Side-chain changes in a minibinder against an ABC transporter ATP-binding protein

The target is a protein from Bacilli annotated as the ATP-binding protein of an ABC transporter; the sequence here may be just one domain of it.

Target sequence: MDIPLFPEQPGQVSNGARWHARLAILLSAPLNWLPPSMIEKILSRLTRSYPSASKEQVQVIRDAVCTVSKRCRSQEGCLRRSLAVVVATWLKRRSVSWCTGYALEPFRAHAWVELNGVPVGEPDEISLYSKVISVPNFGEEIAEKYGE

Starting binder, a helical design of 93 residues: SAELDGAIFFYFEAFVLITAVKALYKEYKASGDEDDKKLAKRIAKSLLKGARKMLRKLENGEIPAMSEKQRKEIIKEIKGYIKELEDILDDLN

Computed backbone of the complex, before any changes:
């Protein structure tokens, strides 16, 4: 059974969105090499910098990332893809949550992005994953703390 | 390379799975829930096998595209994971 990597579809991604995605992939690439605990710390700053993106905006970014990068489009590219999406969203002065989890058969980790607890651009099989690490995006707690 | 991408993915995967094992172990210690114990053991045993295999590859230099600095750091982290997993499994018998 094939699981589509970008179920929303099928239109051509604009040249501007493609270049934005390339920049985000370039800027996020060093994060792939860090200890995962450090990745979590860095992302927590990015996801709290700006208010939430819309689902549509994140989907366009994710489609662009998957269009320009075969490595990000692949099943084993989920870390690269999710990191690029967080950075790309941040470059647009918006935020998205970053999540990781595992499935049991086979044992496999996955990384993805969410808005309001809902995965963006993941196939329905994402429901088989047990969430382990969640880096929330811009929260009302932060906004209330500073008085908005 | 495919070998480098696989090692980087395993490094990420190992972190996620050991985080899960430690959370389940803590919950089992608090509640006595036998389902938490069984799941922690399943994940820990599978991760331990994979971690030992990856450690051998790294120590034997079988991922030539990996920088020496990254190789040493991943080896250190994986050895720590192996010890934590062995300690948890010994306690759970």
């Amino acid at each position: 059974m094939d699981i589509p990597l970008f179920p929303e579809q099928p239109g051509q991604v604009s040249n501007g969105a493609r270049w934005h995605a390339r920049l985000a992939i370039l800027l996020s690439a060093p994060l792939n090499w860090l200890p995962p605990s450090m990745i979590e710390k860095i992302l927590s700053r990015l996801t709290r910098s700006y208010p939430s993106a819309s689902k549509e905006q994140v989907q366009v970014i994710r489609d662009a990332v998957c269009t320009v990068s075969k490595r990000c489009r692949s099943q084993e590219g989920c870390l690269r893809r999710s990191l690029a999406v967080v950075v790309a969203t941040w470059l647009k002065r918006r935020s998205v949550s970053w999540c990781t989890g595992y499935a049991l058969e086979p044992f496999r980790a996955h990384a993805w992005v969410e808005l309001n607890g809902v995965p963006v651009g993941e196939p329905d099989e994402i429901s088989l994953y047990s969430k382990v690490i969640s880096v929330p995006n811009f929260g009302e707690e932060i906004a209330e703390k500073y008085g908005e | 390379s495919a070998e480098l991408d696989g090692a980087i993915f395993f490094y990420f995967e190992a972190f996620v799975l050991i985080t899960a094992v430690k959370a389940l172990y803590k919950e089992y210690k608090a509640s006595g829930d036998e389902d938490d114990k069984k799941l922690a053991k399943r994940i820990a045993k599978s991760l331990l096998k994979g971690a030992r295999k990856m450690l051998r590859k790294l120590e034997n230099g079988e991922i030539p595209a990996m920088s020496e600095k990254q190789r040493k750091e991943i080896i250190k982290e994986i050895k720590g994971y192996i010890k934590e997993l062995e300690d948890i499994l010994d306690d759970l018998n």

The target's site includes a hydrophobic patch around Trp33 and Pro36, the basic pair Arg71 and Arg80, and a strand surface carrying Tyr102, Ala109, Val132 and Ile133, bordered by the loop from Leu104 to Phe107. The binder's first helix covers most of this, while its second meets the loop. All structures and binding effects described here are computed, and none has been measured. Each step starts from the incumbent, the best design so far.

Step 1. D5V replaces an aspartate in the binder's first helix that forms salt bridges with target Arg71 and Arg80. Predicted affinity worsens, and the starting design stays. Valine only grazes those arginines and target Glu76, so the likely cost is the lost charge pairing.

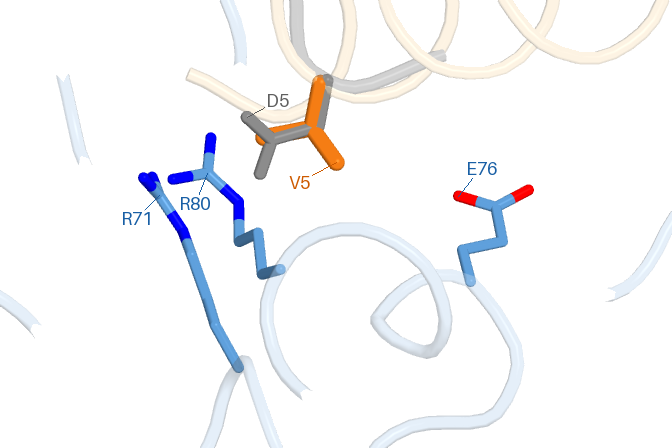
D5V beside target Arg71, Glu76 and Arg80, with the old side chain gray, the new one orange and target residues blue. The close-ups each come from a single predicted structure, whose polar contacts are dashed; the discussion ignores those that don't recur across predictions.

Step 2. Q70M changes a third-helix glutamine that rests against target Trp33. Relative to the incumbent, it leaves the modelled association about the same and is not kept. Methionine lies against the same tryptophan, apparently doing a similar job.

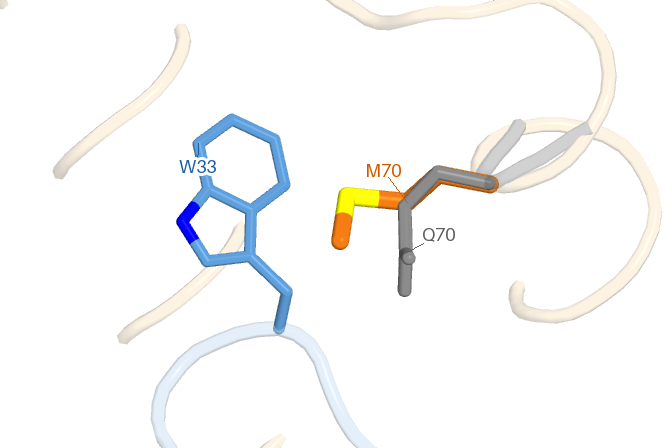
Q70M beside target Trp33.

Step 3. E73A shortens a third-helix glutamate that just brushes target Pro35. In predicted binding, the variant is on par with the incumbent, which stays. Alanine makes no lasting contact with the target, and there was probably little to lose here.

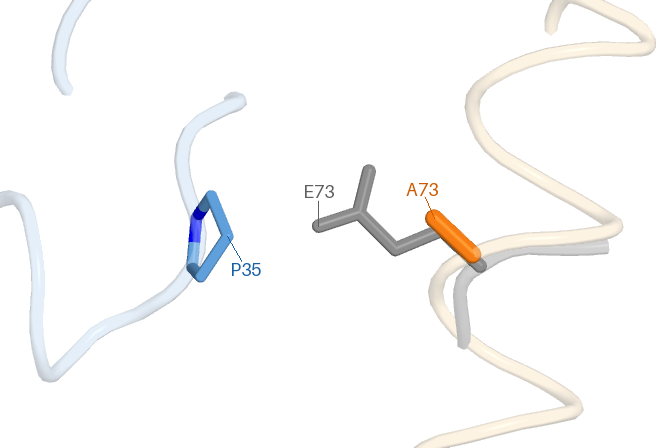
E73A near target Pro35.

Step 4. Y11R replaces a first-helix tyrosine lying against target Pro35 and Pro36. The change is predicted to enhance affinity, and this variant becomes the incumbent. Arginine keeps the contact with Pro36 and hydrogen-bonds to the backbone of target Trp33. Its long stem and polar tip plausibly suit a greasy patch with accessible backbone carbonyls.

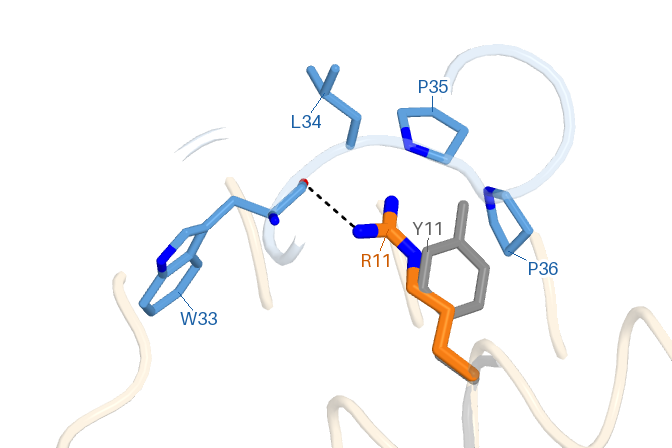
Y11R with target Trp33, Leu34, Pro35 and Pro36.

Step 5. E13L, L39E and E77F come together, one in each helix. Binder Glu13 hydrogen-bonds to the backbone of target Ala109, binder Leu39 leans on target Leu104, and binder Glu77 skims target Pro35. Next to the incumbent, the variant is predicted to bind far worse and is dropped. It cannot be placed reliably on the target, so there are no new contacts to read. Losing a hydrogen bond or putting a charge beside Leu104 could hurt, but the changes cannot be separated.

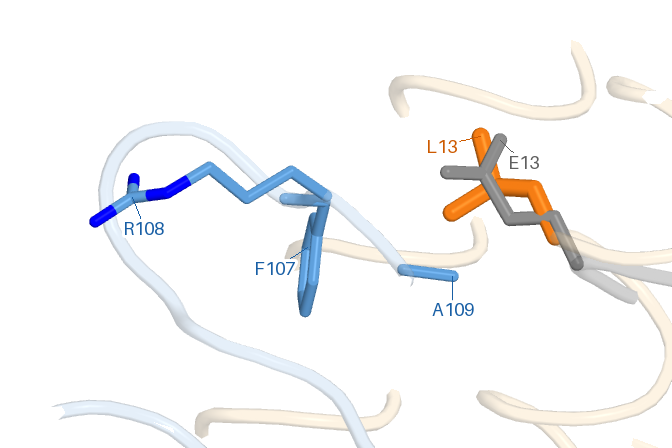
E13L with target Phe107, Arg108 and Ala109.

Step 6. R11F exchanges the binder arginine that bonds to the backbone of target Trp33 and touches Pro36. As I read the prediction, this is a loss for binding, so arginine stays. Phenylalanine makes only glancing contact with target Leu34. Both aromatics tried here trail arginine, which suggests that reaching the backbone with a hydrogen-bond donor matters more than ring packing.

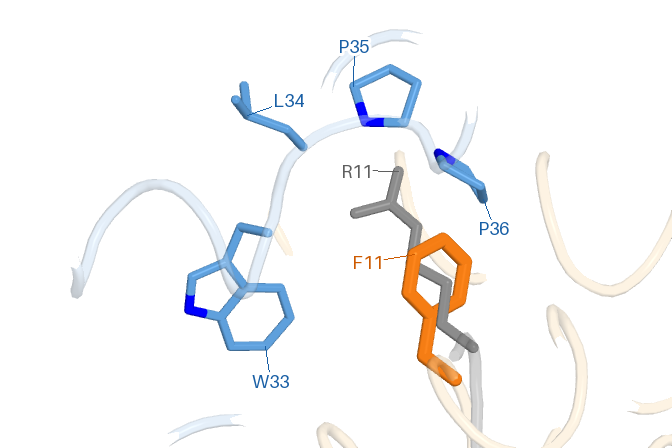
R11F with target Trp33, Leu34, Pro35 and Pro36.

Step 7. I8F, T19N and S67P are made at once. In the binder's first helix, Ile8 touches target Trp33 and Thr19 touches target Val132; Ser67, in a binder loop, has no stable partner on the target. Computed affinity improves, and all three are carried forward. The new phenylalanine and proline both meet Trp33, while the asparagine sits against target Ile133. Binder Arg11 adds a hydrogen bond to the backbone of target Leu34, and binder Leu4 leaves Trp33. Fuller coverage of the tryptophan is a reasonable explanation, though no single change can take the credit.

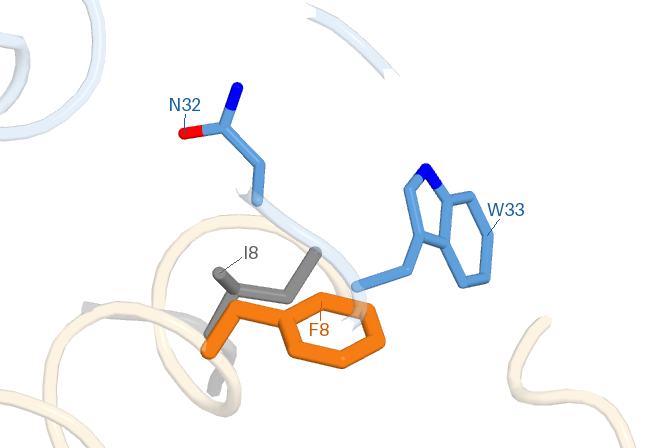
I8F beside target Asn32 and Trp33.

Step 8. F15H alters a first-helix phenylalanine nestled against target Pro36, Ser37 and Ile133. The modelled association is essentially unchanged from the incumbent's, and phenylalanine is retained. Histidine still meets Pro36 and Ser37, and its new hydrogen bond to target Glu40 may offset the lost Ile133 contact.

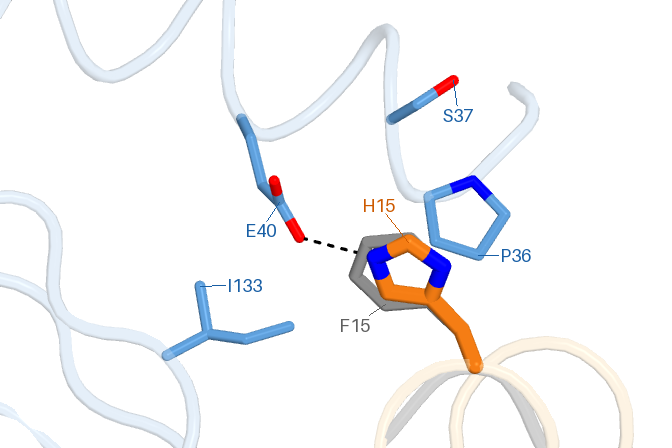
F15H among target Pro36, Ser37, Glu40 and Ile133.

Step 9. A20S adds a hydroxyl to a first-helix alanine that sits against target Tyr102 and Val132. The variant is expected to be an inferior binder to the incumbent and is set aside. Serine has the same neighbours, so the contacts alone do not explain this. Perhaps the spot is too snug and nonpolar for a hydroxyl.

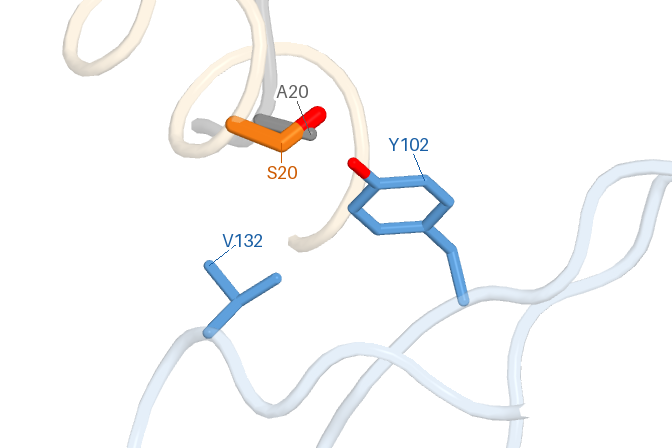
A20S beside target Tyr102 and Val132.

Step 10. F9L, E13F and R42S span the first two helices. Binder Phe9 lightly touches target Glu76, Cys78 and Ala109, binder Glu13 bonds to the Ala109 backbone, and binder Arg42 forms a salt bridge with target Glu105. The variant is modelled as binding far worse than the incumbent and is discarded. Leucine meets Cys78, the new phenylalanine lies on target Phe107 and Ala109, and serine scarcely reaches target Leu104. The hydrogen bond and salt bridge are gone, and binder Phe12 trades target Ala109, His110 and Ala111 for Pro36 and Trp98. Any of these could contribute.

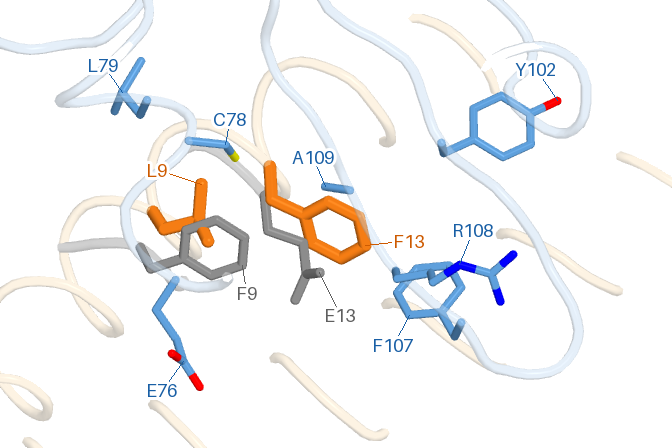
E13F and F9L with target Glu76, Cys78, Phe107, Ala109 and their neighbours.

Step 11. F15L, N19L and R42P replace binder Phe15, on target Pro36, Ser37 and Ile133; binder Asn19, also on Ile133; and binder Arg42, paired with target Glu105. I read the result as a large predicted loss for binding, and the incumbent stands. Binder Leu15 contacts target Pro35 and Pro36, binder Leu19 contacts target Val132, and the proline finds no steady partner. Binder Arg11 also loses its bond to target Leu34. Proline removes the salt bridge and may distort the second helix, though its share of the loss is unknown.

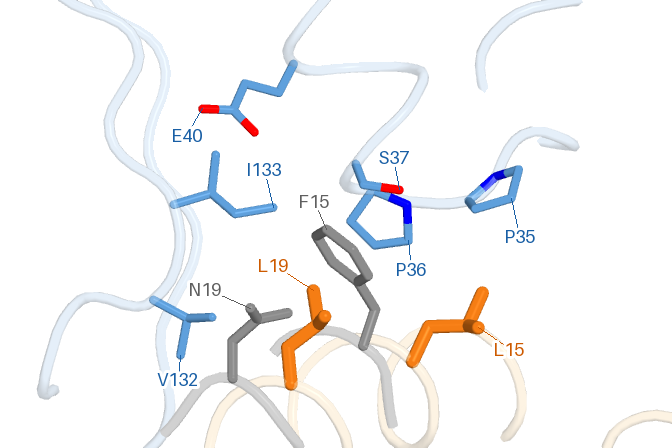
F15L and N19L with target Pro35, Pro36, Ser37, Glu40, Val132 and Ile133.

Step 12. F9V, E13Q and F15V all fall in the first helix. The old residues respectively graze target Glu76, Cys78 and Ala109, bond to the Ala109 backbone, and cover target Pro36, Ser37 and Ile133. Predicted affinity worsens sharply, and none is kept. Binder Val9 only brushes Glu76, the glutamine touches Ala109 without the hydrogen bond, and binder Val15 reaches only Pro36. Swapping rings for short, branched side chains probably thins the interface, but the glutamine may also contribute.

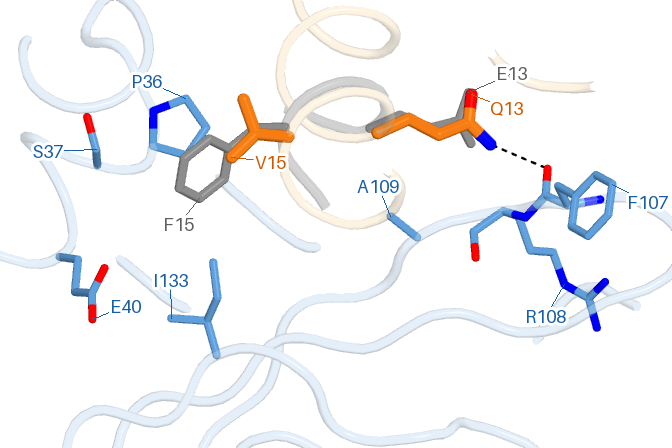
F15V and E13Q with target Pro36, Ser37, Phe107, Ala109, Ile133 and their neighbours.

Step 13. F15L alone replaces the binder ring lying on target Pro36, Ser37 and Ile133. Relative to the incumbent, it weakens the computed association and is not adopted. Leucine keeps Pro36 and Ile133 but misses Ser37; binder Arg11 loses its bond to target Leu34, and binder Asn19 comes off Ile133. Since histidine is tolerated, a flat ring seems to fit best. The loss is smaller than in step 11, implying that the accompanying changes there add to the damage.

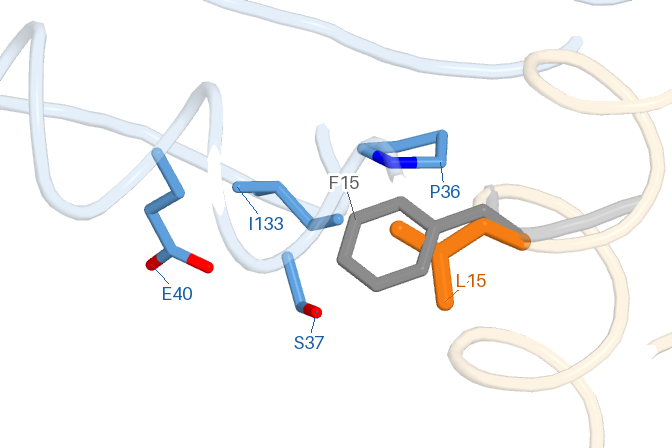
F15L among target Pro36, Ser37, Glu40 and Ile133.

Step 14. I43K replaces a second-helix isoleucine that contacts target Tyr102 and Phe107. In predicted binding, the variant is superior to the incumbent and takes its place. Lysine lies along target Leu104, and the first helix adjusts: binder Leu4, Phe8 and Phe9 pick up target Trp33, Asn32 and Glu76, respectively. Binder Arg11 leaves target Pro35 and Pro36, and binder Glu13 loses its hydrogen bond to target Ala109. The gain may come from this reseating or from positive charge near target Glu105, although the lysine shows no salt bridge.

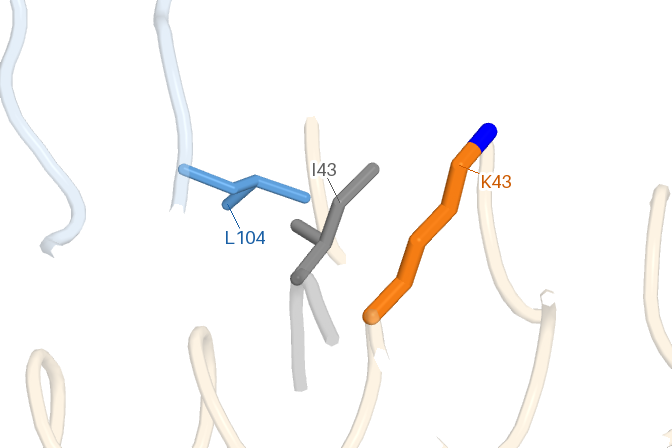
I43K beside target Leu104, with the old binder laid onto the new pose.

Step 15. A20V enlarges the first-helix alanine facing target Tyr102. The change is predicted to lower affinity greatly, so alanine stays. Valine still touches Tyr102, and binder Lys43 gains polar contacts with target Leu104 and Glu105, but binder Leu4 loses target Trp33, and binder Phe8 and Arg11 lose target Asn32. Taken with serine, this suggests a tight spot where extra bulk levers the helix out of position.

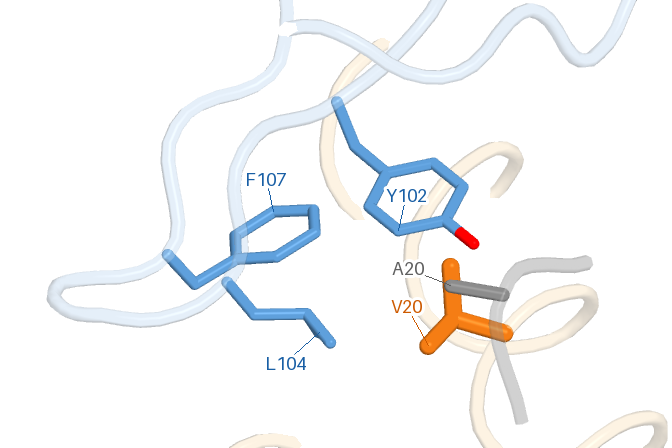
A20V with target Tyr102, Leu104 and Phe107.

The best design is the one from step 14, carrying I8F, Y11R, T19N, I43K and S67P. It is predicted to bind far better than the start, with a confidently modelled interface.

Final sequence: SAELDGAFFFRFEAFVLINAVKALYKEYKASGDEDDKKLAKRKAKSLLKGARKMLRKLENGEIPAMPEKQRKEIIKEIKGYIKELEDILDDLN

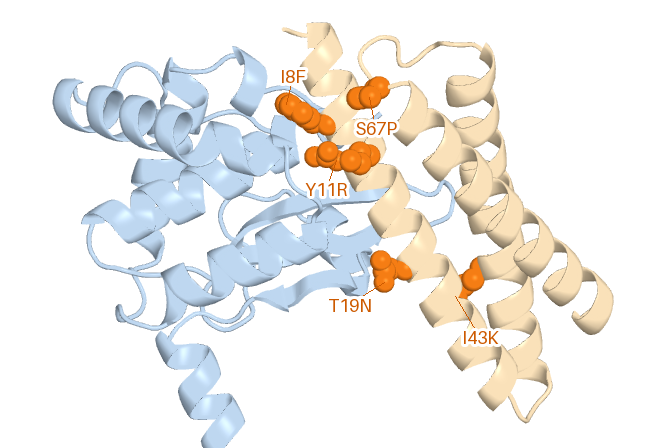
The final complex, with the target pale blue, the binder pale orange and side chains that differ from the start as orange spheres.

The predictions favor a binder whose first helix carries the interface: an acid at position 5 for target Arg71 and Arg80, arginine at 11 for the target backbone from Asn32 to Leu34, a flat ring at 15 over target Pro36, and a small alanine at 20 against target Tyr102. Binder Phe12 and Val16 supply hydrophobic packing on the strands, though neither is varied, and binder Phe8, Asn19 and Pro67 are supported only as a set. On the second helix, the favored design presents Arg42 and Lys43 to the target's Leu104 and Glu105. The models argue against valine at binder position 5, aromatics at 11, leucine at 15 and added bulk at 20. Replacing binder Glu13 or Arg42 also looks risky, although each is changed only alongside other residues.